# Fitting a helical minibinder to a GntR domain

How does a small protein cover a greasy surface while also satisfying the charged and polar groups beside it? That is the problem posed by this site on a GntR C-terminal domain-containing protein from Ferrovibrio sp., where nonpolar side chains and glycines lie among amides and acids. Our binder has 67 residues and meets the site with two helices.

All structures and binding outcomes here are computed predictions, not measurements.

Target sequence: MLRILLESQAAGLAAERATPAQVARLRALTDQMHALITEKPHNYLMDLQVANNGFHEVLLEASASPRLVQITENLLDAPLLNGGFYVYSHEDMLRSVHHHRDIILAIENRDAELAKHAMKTHLRASYHTLIQGHSSKDAE

Starting binder: SKEELQKKIDQTRQYMGDVKEGYEKKKEELKKSKDPAERKELKRILRNYRQGYAFLEILLELYLKMQ

Co-folded model of the target and the binder:
């Protein structure tokens, strides 16, 4: 659960520090994720993972905290944390997109507390989805 | 059920093939790219592909053990 603490703090800092270009990039990545989930082109789950990782990387950069970025990047690179969409349901994938939009809303409004809570909600939900999907997930 | 487990195994193998194919395509894009920013992004994407493949290897082993 160390990831939840670190990324929630990064979201709060990003709400205070993100540039308009960084916010636009977060939005573009989230829109890309939504399109992938809807259109399901060939190999879309890997593209979805790439876009999701990009979202979290931009958010970490927007925190303008190099040490936080360094520590958290190592946690994001673990294989078990980078393939979760293969066991997600369609609804779980959409939930993740909606969580990303809530984080962006908080950052756009410079609301650090909302950003932290939205990221925490997102990561806790993702953890439960991964654990349940890992043990009994139907492929769809 | 045995049918559902076999479907998951087959699907996981298919996903692994798709990821490997996409990896090779991205490697070719990197070889042709001259823009430093594009090359950096392609290297990041390639790293993500390797991580996704590693996840699928673990998932396949899990399903095979459940047989």
């Amino acid at each position: 659960m160390l990831r939840i603490l670190l990324e929630s703090q990064a979201a709060g800092l990003a709400a205070e520090r993100a540039t308009p270009a960084q916010v636009a990039r977060l939005r573009a990545l989230t829109d890309q994720m939504h399109a992938l989930i809807t259109e399901k082109p060939h190999n879309y789950l890997m593209d979805l993972q790439v876009a999701n990782n990009g979202f979290h990387e931009v958010l970490l950069e927007a925190s303008a905290s190099p040490r936080l970025v360094q520590i958290t990047e190592n946690l994001l690179d673990a294989p078990l944390l980078n393939g979760g969409f293969y066991v997600y349901s369609h609804e779980d994938m959409l939930r993740s997109v909606h969580h990303h939009r809530d984080i962006i809303l908080a950052i756009e409004n410079r609301d650090a507390e909302l950003a932290k809570h939205a990221m925490k909600t997102h990561l806790r939900a993702s953890y439960h989805t991964l654990i349940q999907g890992h043990s009994s997930k139907d492929a769809e | 059920s045995k049918e559902e487990l076999q479907k998951k195994i087959d699907q996981t193998r298919q996903y692994m093939g798709d990821v490997k194919e996409g990896y090779e395509k991205k490697k070719e894009e990197l070889k042709k790219s001259k823009d430093p920013a594009e090359r950096k992004e392609l290297k990041r994407i390639l790293r993500n592909y390797r991580q996704g493949y590693a996840f699928l290897e673990i998932l396949l082993e899990l399903y095979l053990k459940m047989q």

Each step makes replacements in the running best binder, and only predicted improvements are carried forward.

## Step 1: Arg44Leu + Gln51Arg

Problem: Is this variant a stronger or weaker binder than the starting design?

Solution: Weaker, by prediction. On binder helix 2, Leu44 gives up arginine's salt bridge to target Glu57. Arg51 gains one to target Asp77 but loses glutamine's hydrogen bonds to that residue. Either replacement could be responsible.

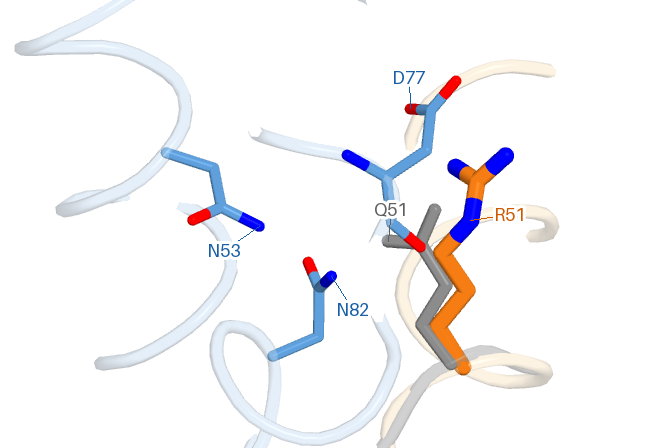
Gln51Arg near target Asn53, Asp77 and Asn82, with the old side chain gray, the new one orange and target residues blue. Dashes in these pictures mark polar contacts in a single prediction; some don't hold up in repeat predictions, and the text doesn't count them.

## Step 2: Tyr49His + Ile58Met

Problem: What would you expect this pair to do to binding?

Solution: Probably strengthen it, so both replacements stay. On helix 2, His49 keeps tyrosine's contact with target Met46 but lets go of Val50 and the hydrogen bond to Asp47. Met58, like isoleucine, meets target Leu80, and binder Glu4 now touches target Glu140. These contacts don't clearly explain the gain.

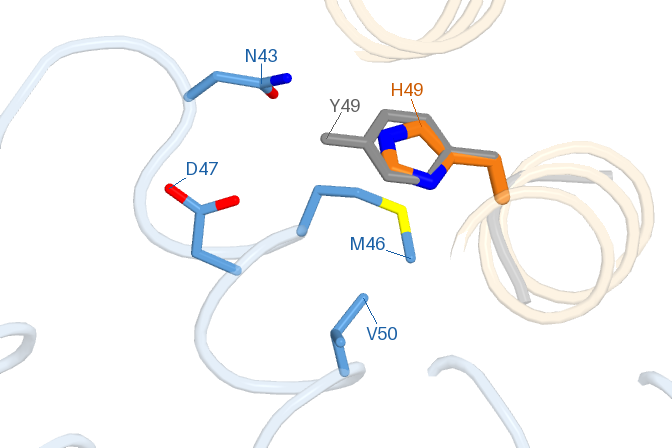
Tyr49His beside target Asn43, Met46, Asp47 and Val50.

## Step 3: Glu24Lys + Ala37Glu

Problem: What is the net effect of these charge changes?

Solution: Essentially none is predicted. Neither position, one on each binder helix, holds a lasting target contact before or after.

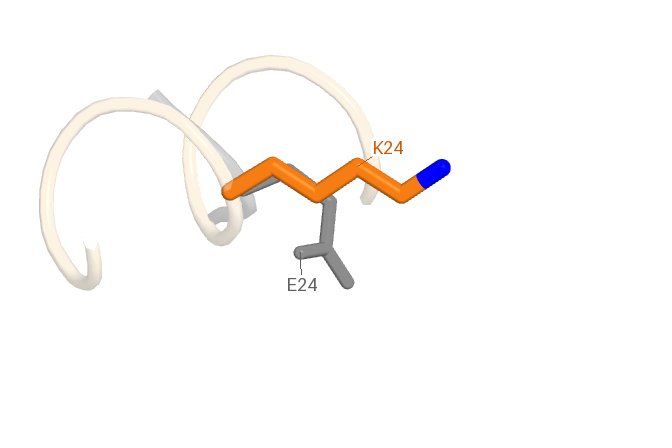
Glu24Lys, with no target residue close enough to draw.

## Step 4: Glu21Gln + Asn48Pro

Problem: Should we expect this variant to bind less well than the running best?

Solution: Yes, weaker binding is expected. Binder Asn48 lies against target Val50 and Asn53, whereas proline keeps only Val50. Lacking a backbone NH, proline may also disturb helix 2, though Gln21 simultaneously loses a faint contact with target His42.

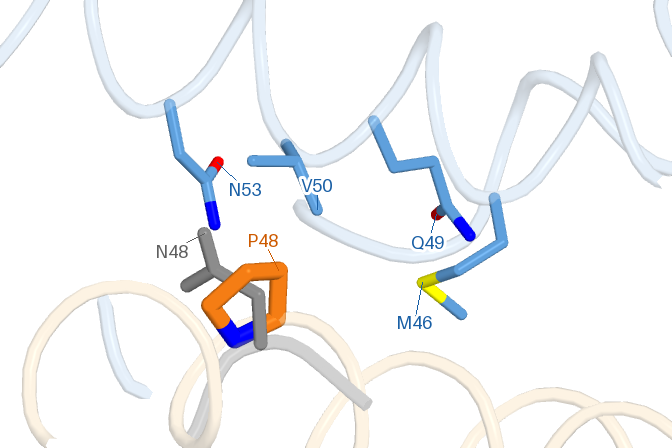
Asn48Pro facing target Met46, Gln49, Val50 and Asn53.

## Step 5: Lys8Glu + Asn48Tyr

Problem: Does this pair help the binder engage the target?

Solution: No, it is predicted to be highly detrimental. Tyr48 keeps asparagine's contacts and hydrogen-bonds to target Glu57, but binder Arg47 loses its salt bridge there, perhaps displaced by the ring. On helix 1, position 8 trades contact with target Ala139 for a salt bridge to Lys137, so the cause isn't isolated.

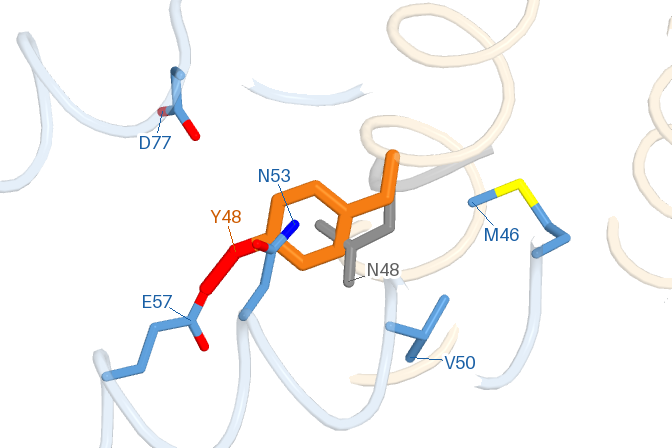
Asn48Tyr among target Val50, Asn53, Glu57 and Asp77.

## Step 6: Leu59Phe

Problem: Is Leu59Phe a stronger or weaker binder than the running best?

Solution: Weaker, as modelled. Phe59 retains target Val87 and reaches His134, but binder Phe55 loses target Tyr86 and binder Glu4 loses target Glu140. A second ring one helical turn away may unsettle Phe55.

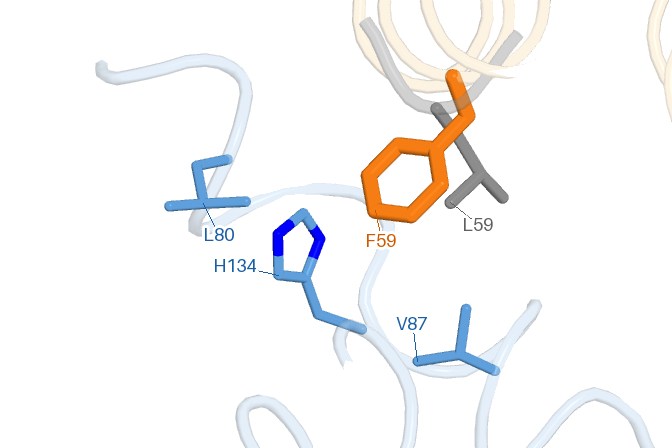
Leu59Phe near target Leu80, Val87 and His134.

## Step 7: Asp10Asn

Problem: What, if anything, should Asp10Asn do to binding?

Solution: Probably nothing, the prediction says. Neither acid nor amide engages the target from this helix 1 position. A hydrogen bond appears between binder Glu21 and target His42, without evident benefit.

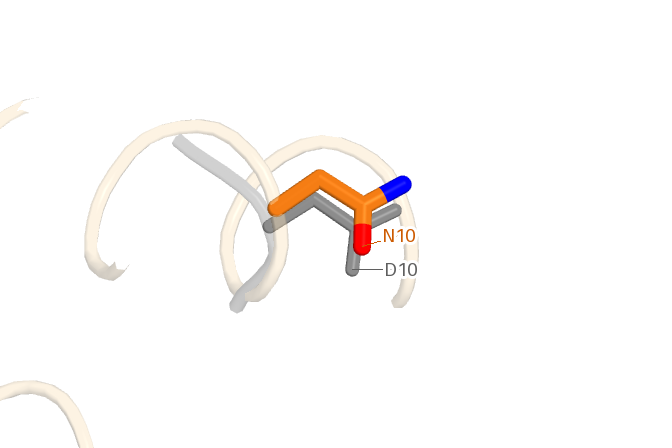
Asp10Asn, with no target residue in drawing range.

## Step 8: Ile45Tyr

Problem: What is the net effect of Ile45Tyr?

Solution: A large predicted loss in binding. On helix 2, isoleucine grazes target Val50, while tyrosine grazes Asp47 instead, and binder Asn48 gains a hydrogen bond to target Asn53. Such small shifts don't account for the size of the loss.

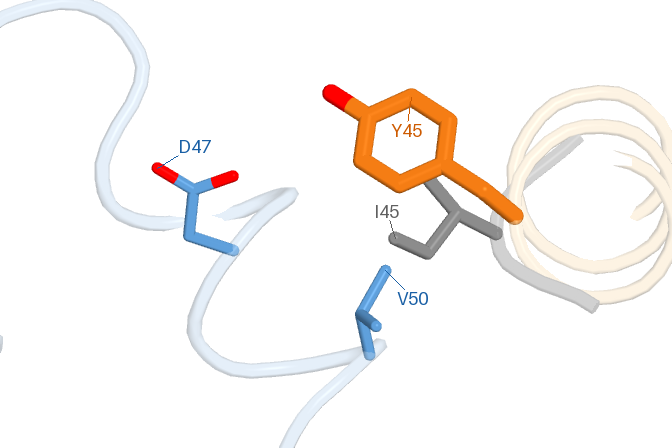
Ile45Tyr beside target Asp47 and Val50.

## Step 9: Glu41Asp + Arg44Met

Problem: Would we anticipate weaker binding from this pair?

Solution: Yes, that is the prediction. Binder Arg44 forms a salt bridge with target Glu57 and a hydrogen bond to the Val50 backbone; uncharged methionine merely brushes Glu57. Asp41 also loses a light touch on target Arg25. Together with step 1, this suggests the arginine matters, though it is never replaced alone.

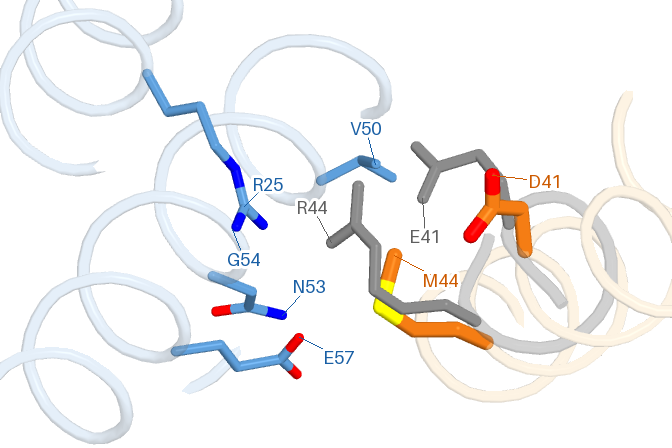
Glu41Asp + Arg44Met near target Arg25, Val50, Asn53 and Glu57.

## Step 10: Asn48Ile

Problem: Can Asn48Ile be considered beneficial?

Solution: Yes, predicted binding improves, and it joins the running best. Isoleucine keeps target Val50 and Asn53 and adds Gln49 and Asn82. A compact nonpolar group seems to fit well here, despite the surrounding amides. Elsewhere, binder Lys8 pairs with target Asp138, binder Glu4 moves near that same acid, and binder Glu21 hydrogen-bonds to target His42.

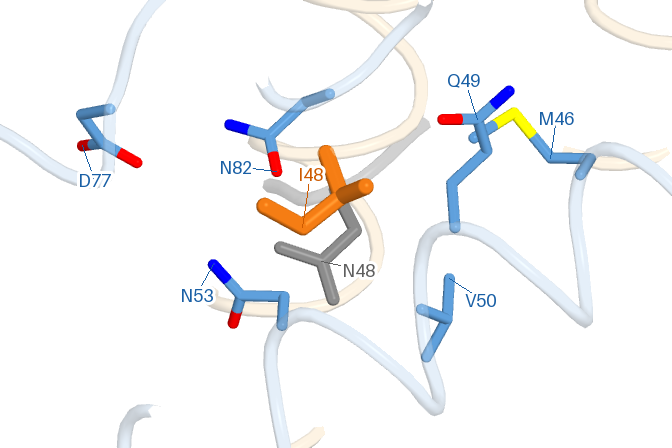
Asn48Ile among target Gln49, Val50, Asn53 and Asn82.

## Step 11: Lys8His + Ile45Met

Problem: Is this variant stronger or weaker than the running best?

Solution: Weaker, by computation. Mostly neutral His8 rests against target Lys137 and gives up the salt bridge to Asp138. Met45 still meets target Val50, although its flexibility may carry a cost. The two effects can't be separated.

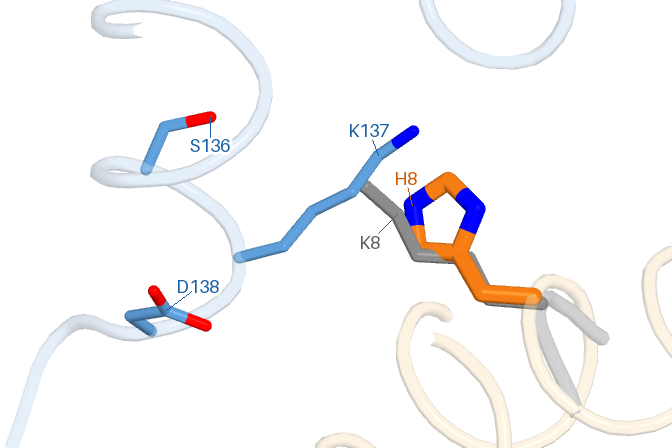
Lys8His beside target Ser136, Lys137 and Asp138.

## Step 12: Asp10Asn

Problem: What would you expect from Asp10Asn with binder Ile48 in place?

Solution: Probably no change in binding. Position 10 still has no steady partner, and binder Gln51 slips away from target Asn82 at no apparent cost.

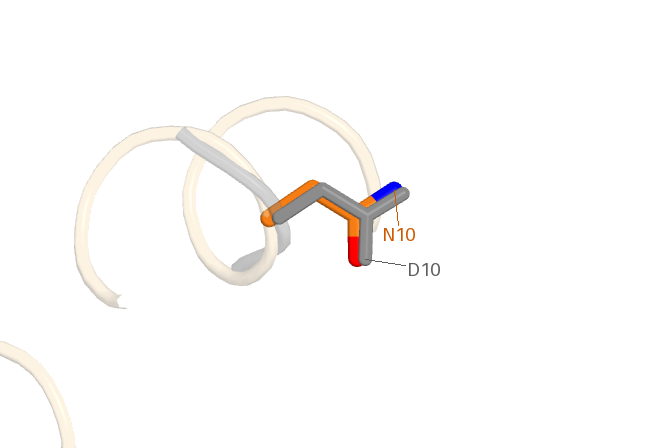
Asp10Asn, with no target residue near enough to show.

## Step 13: Leu62Trp

Problem: What does Leu62Trp do on balance?

Solution: No net effect is predicted. Near the end of helix 2, tryptophan leans on target His134, which leucine only skims. More contact need not mean a better design.

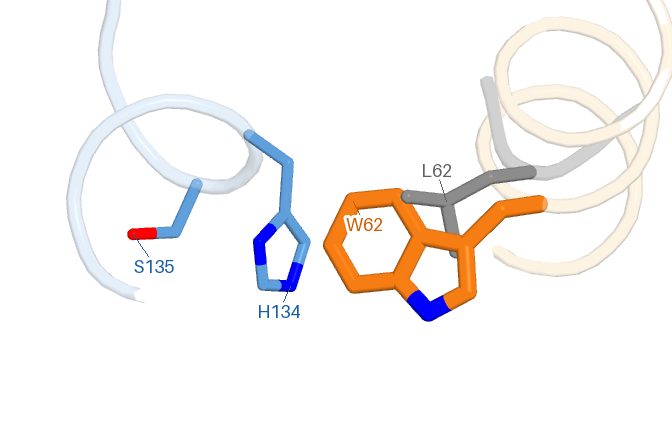
Leu62Trp next to target His134 and Ser135.

## Step 14: Val19Leu

Problem: Should Val19Leu bind less well than the running best?

Solution: Yes, weaker binding is anticipated. Leucine keeps target Met46 and adds Tyr86, but binder Lys8 loses its salt bridge and binder Arg44 its hydrogen bond to the target backbone. The longer side chain on helix 1 may nudge the binder out of position.

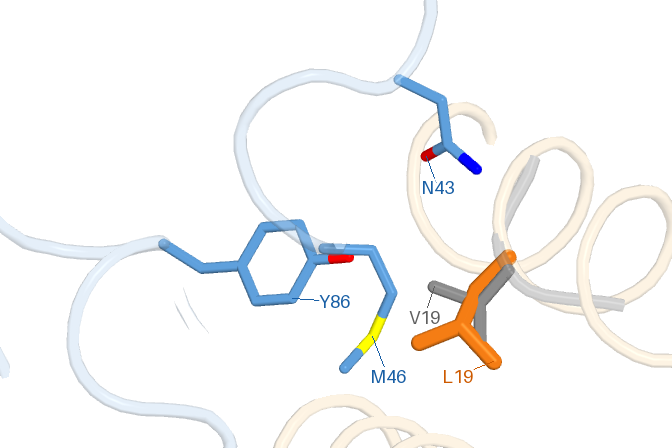
Val19Leu near target Asn43, Met46 and Tyr86.

## Step 15: Tyr15Lys + Phe55Ile

Problem: Is this pair good for target engagement?

Solution: No, predicted binding falls sharply. Binder Phe55 spans target Pro79, Leu80, Gly83, Gly84, Tyr86, Val87 and Leu130; isoleucine keeps only Pro79, Leu80 and Gly83. The glycines plausibly leave room for a flat ring. On helix 1, Lys15 holds target Tyr86 but loses Leu45, so both replacements may contribute.

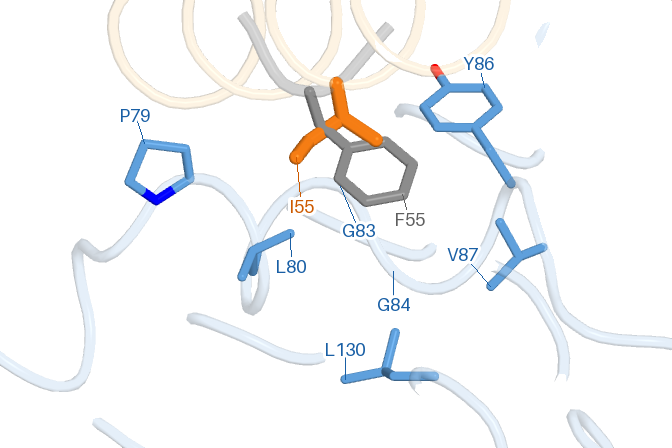
Phe55Ile against target Pro79, Leu80, Gly83, Gly84, Tyr86, Val87 and Leu130.

## Step 16: Leu56Phe + Leu62Tyr

Problem: Do these helix 2 replacements give a stronger or weaker binder?

Solution: A far weaker one, as computed. Phe56 meets target Tyr86 as leucine does, while Tyr62 leaves target His134. Binder Phe55 and Leu59 both lose target Val87. Since position 62 tolerates tryptophan, crowding at 56 is a plausible but unproven cause.

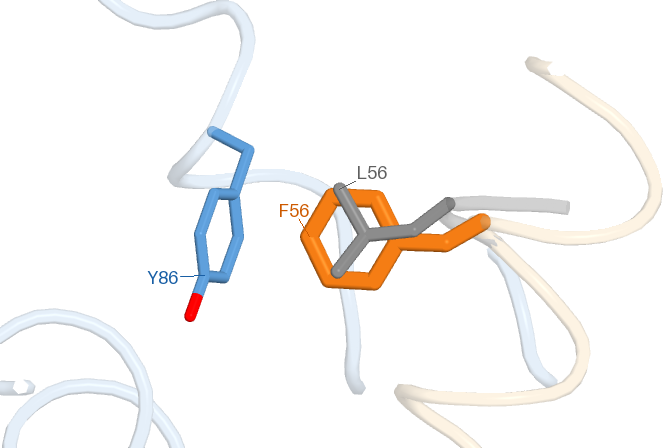
Leu56Phe beside target Tyr86.

## Step 17: Ser1Gly

Problem: How would you expect Ser1Gly to affect binding?

Solution: Probably very little. The binder's first residue swaps a glancing contact with target Asp138 for one with Glu140. Binder Lys8 exchanges its salt bridge for a hydrogen bond to the backbone of target Lys137, suggesting the bridge is dispensable.

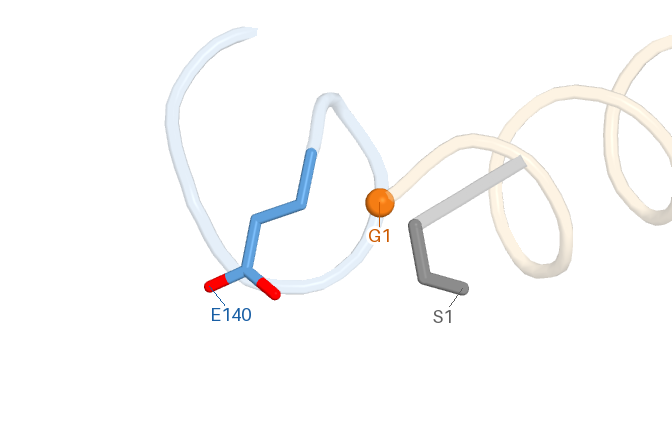
Ser1Gly near target Glu140.

## Step 18: Asp10Asn + Ile48Val

Problem: What is the net effect of this combination?

Solution: A predicted gain in binding, and both replacements are kept. Valine retains isoleucine's partners and adds target Met46, perhaps because its smaller size lets helix 2 settle closer. Asn10 makes no steady contact and is neutral alone, so valine likely earns the credit.

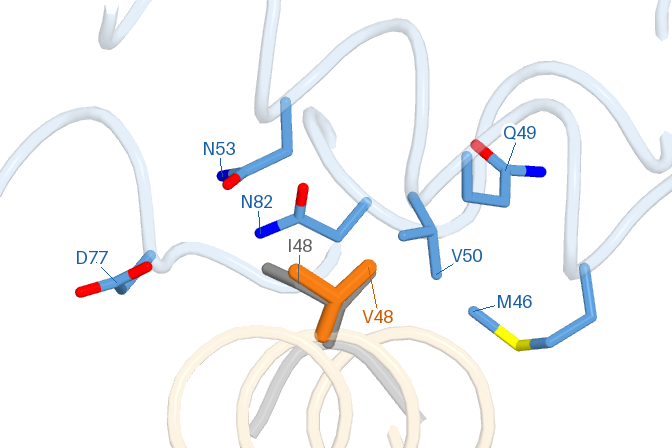
Ile48Val among target Met46, Gln49, Val50, Asn53 and Asn82.

## What this target wants

The best design carries Asp10Asn + Asn48Val + Tyr49His + Ile58Met. It is predicted to bind far better than the start, with a confidently modelled interface.

Final binder: SKEELQKKINQTRQYMGDVKEGYEKKKEELKKSKDPAERKELKRILRVHRQGYAFLEMLLELYLKMQ

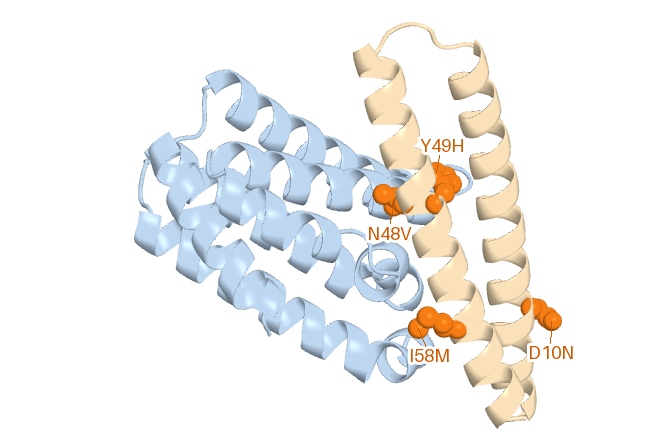
The final complex, with the target pale blue, the binder pale orange and side chains that differ from the start as orange spheres.

The predictions favor a small, branched nonpolar residue at binder position 48, with valine the best tried. They also support keeping the binder's aromatics: Phe55 over target Gly83 and Gly84, and Tyr15 against target Leu45 and Tyr86. Around these, they prefer modest aliphatic side chains, namely binder Val19, Ile45, Leu59 and probably Leu56. Binder His49 and Met58 are supported only as a pair.

For the polar part of the site, the favored design keeps Arg44, Arg47 and Gln51 facing target Glu57 and Asp77, supplying positive charge and hydrogen-bond donors.

The predictions argue against extra bulk at binder positions 19, 45 and 59. Paired replacements also caution against proline or tyrosine at 48, a ring at 56 and a nonpolar residue at 44. Changes tried at 1, 10, 24 and 37 make little difference.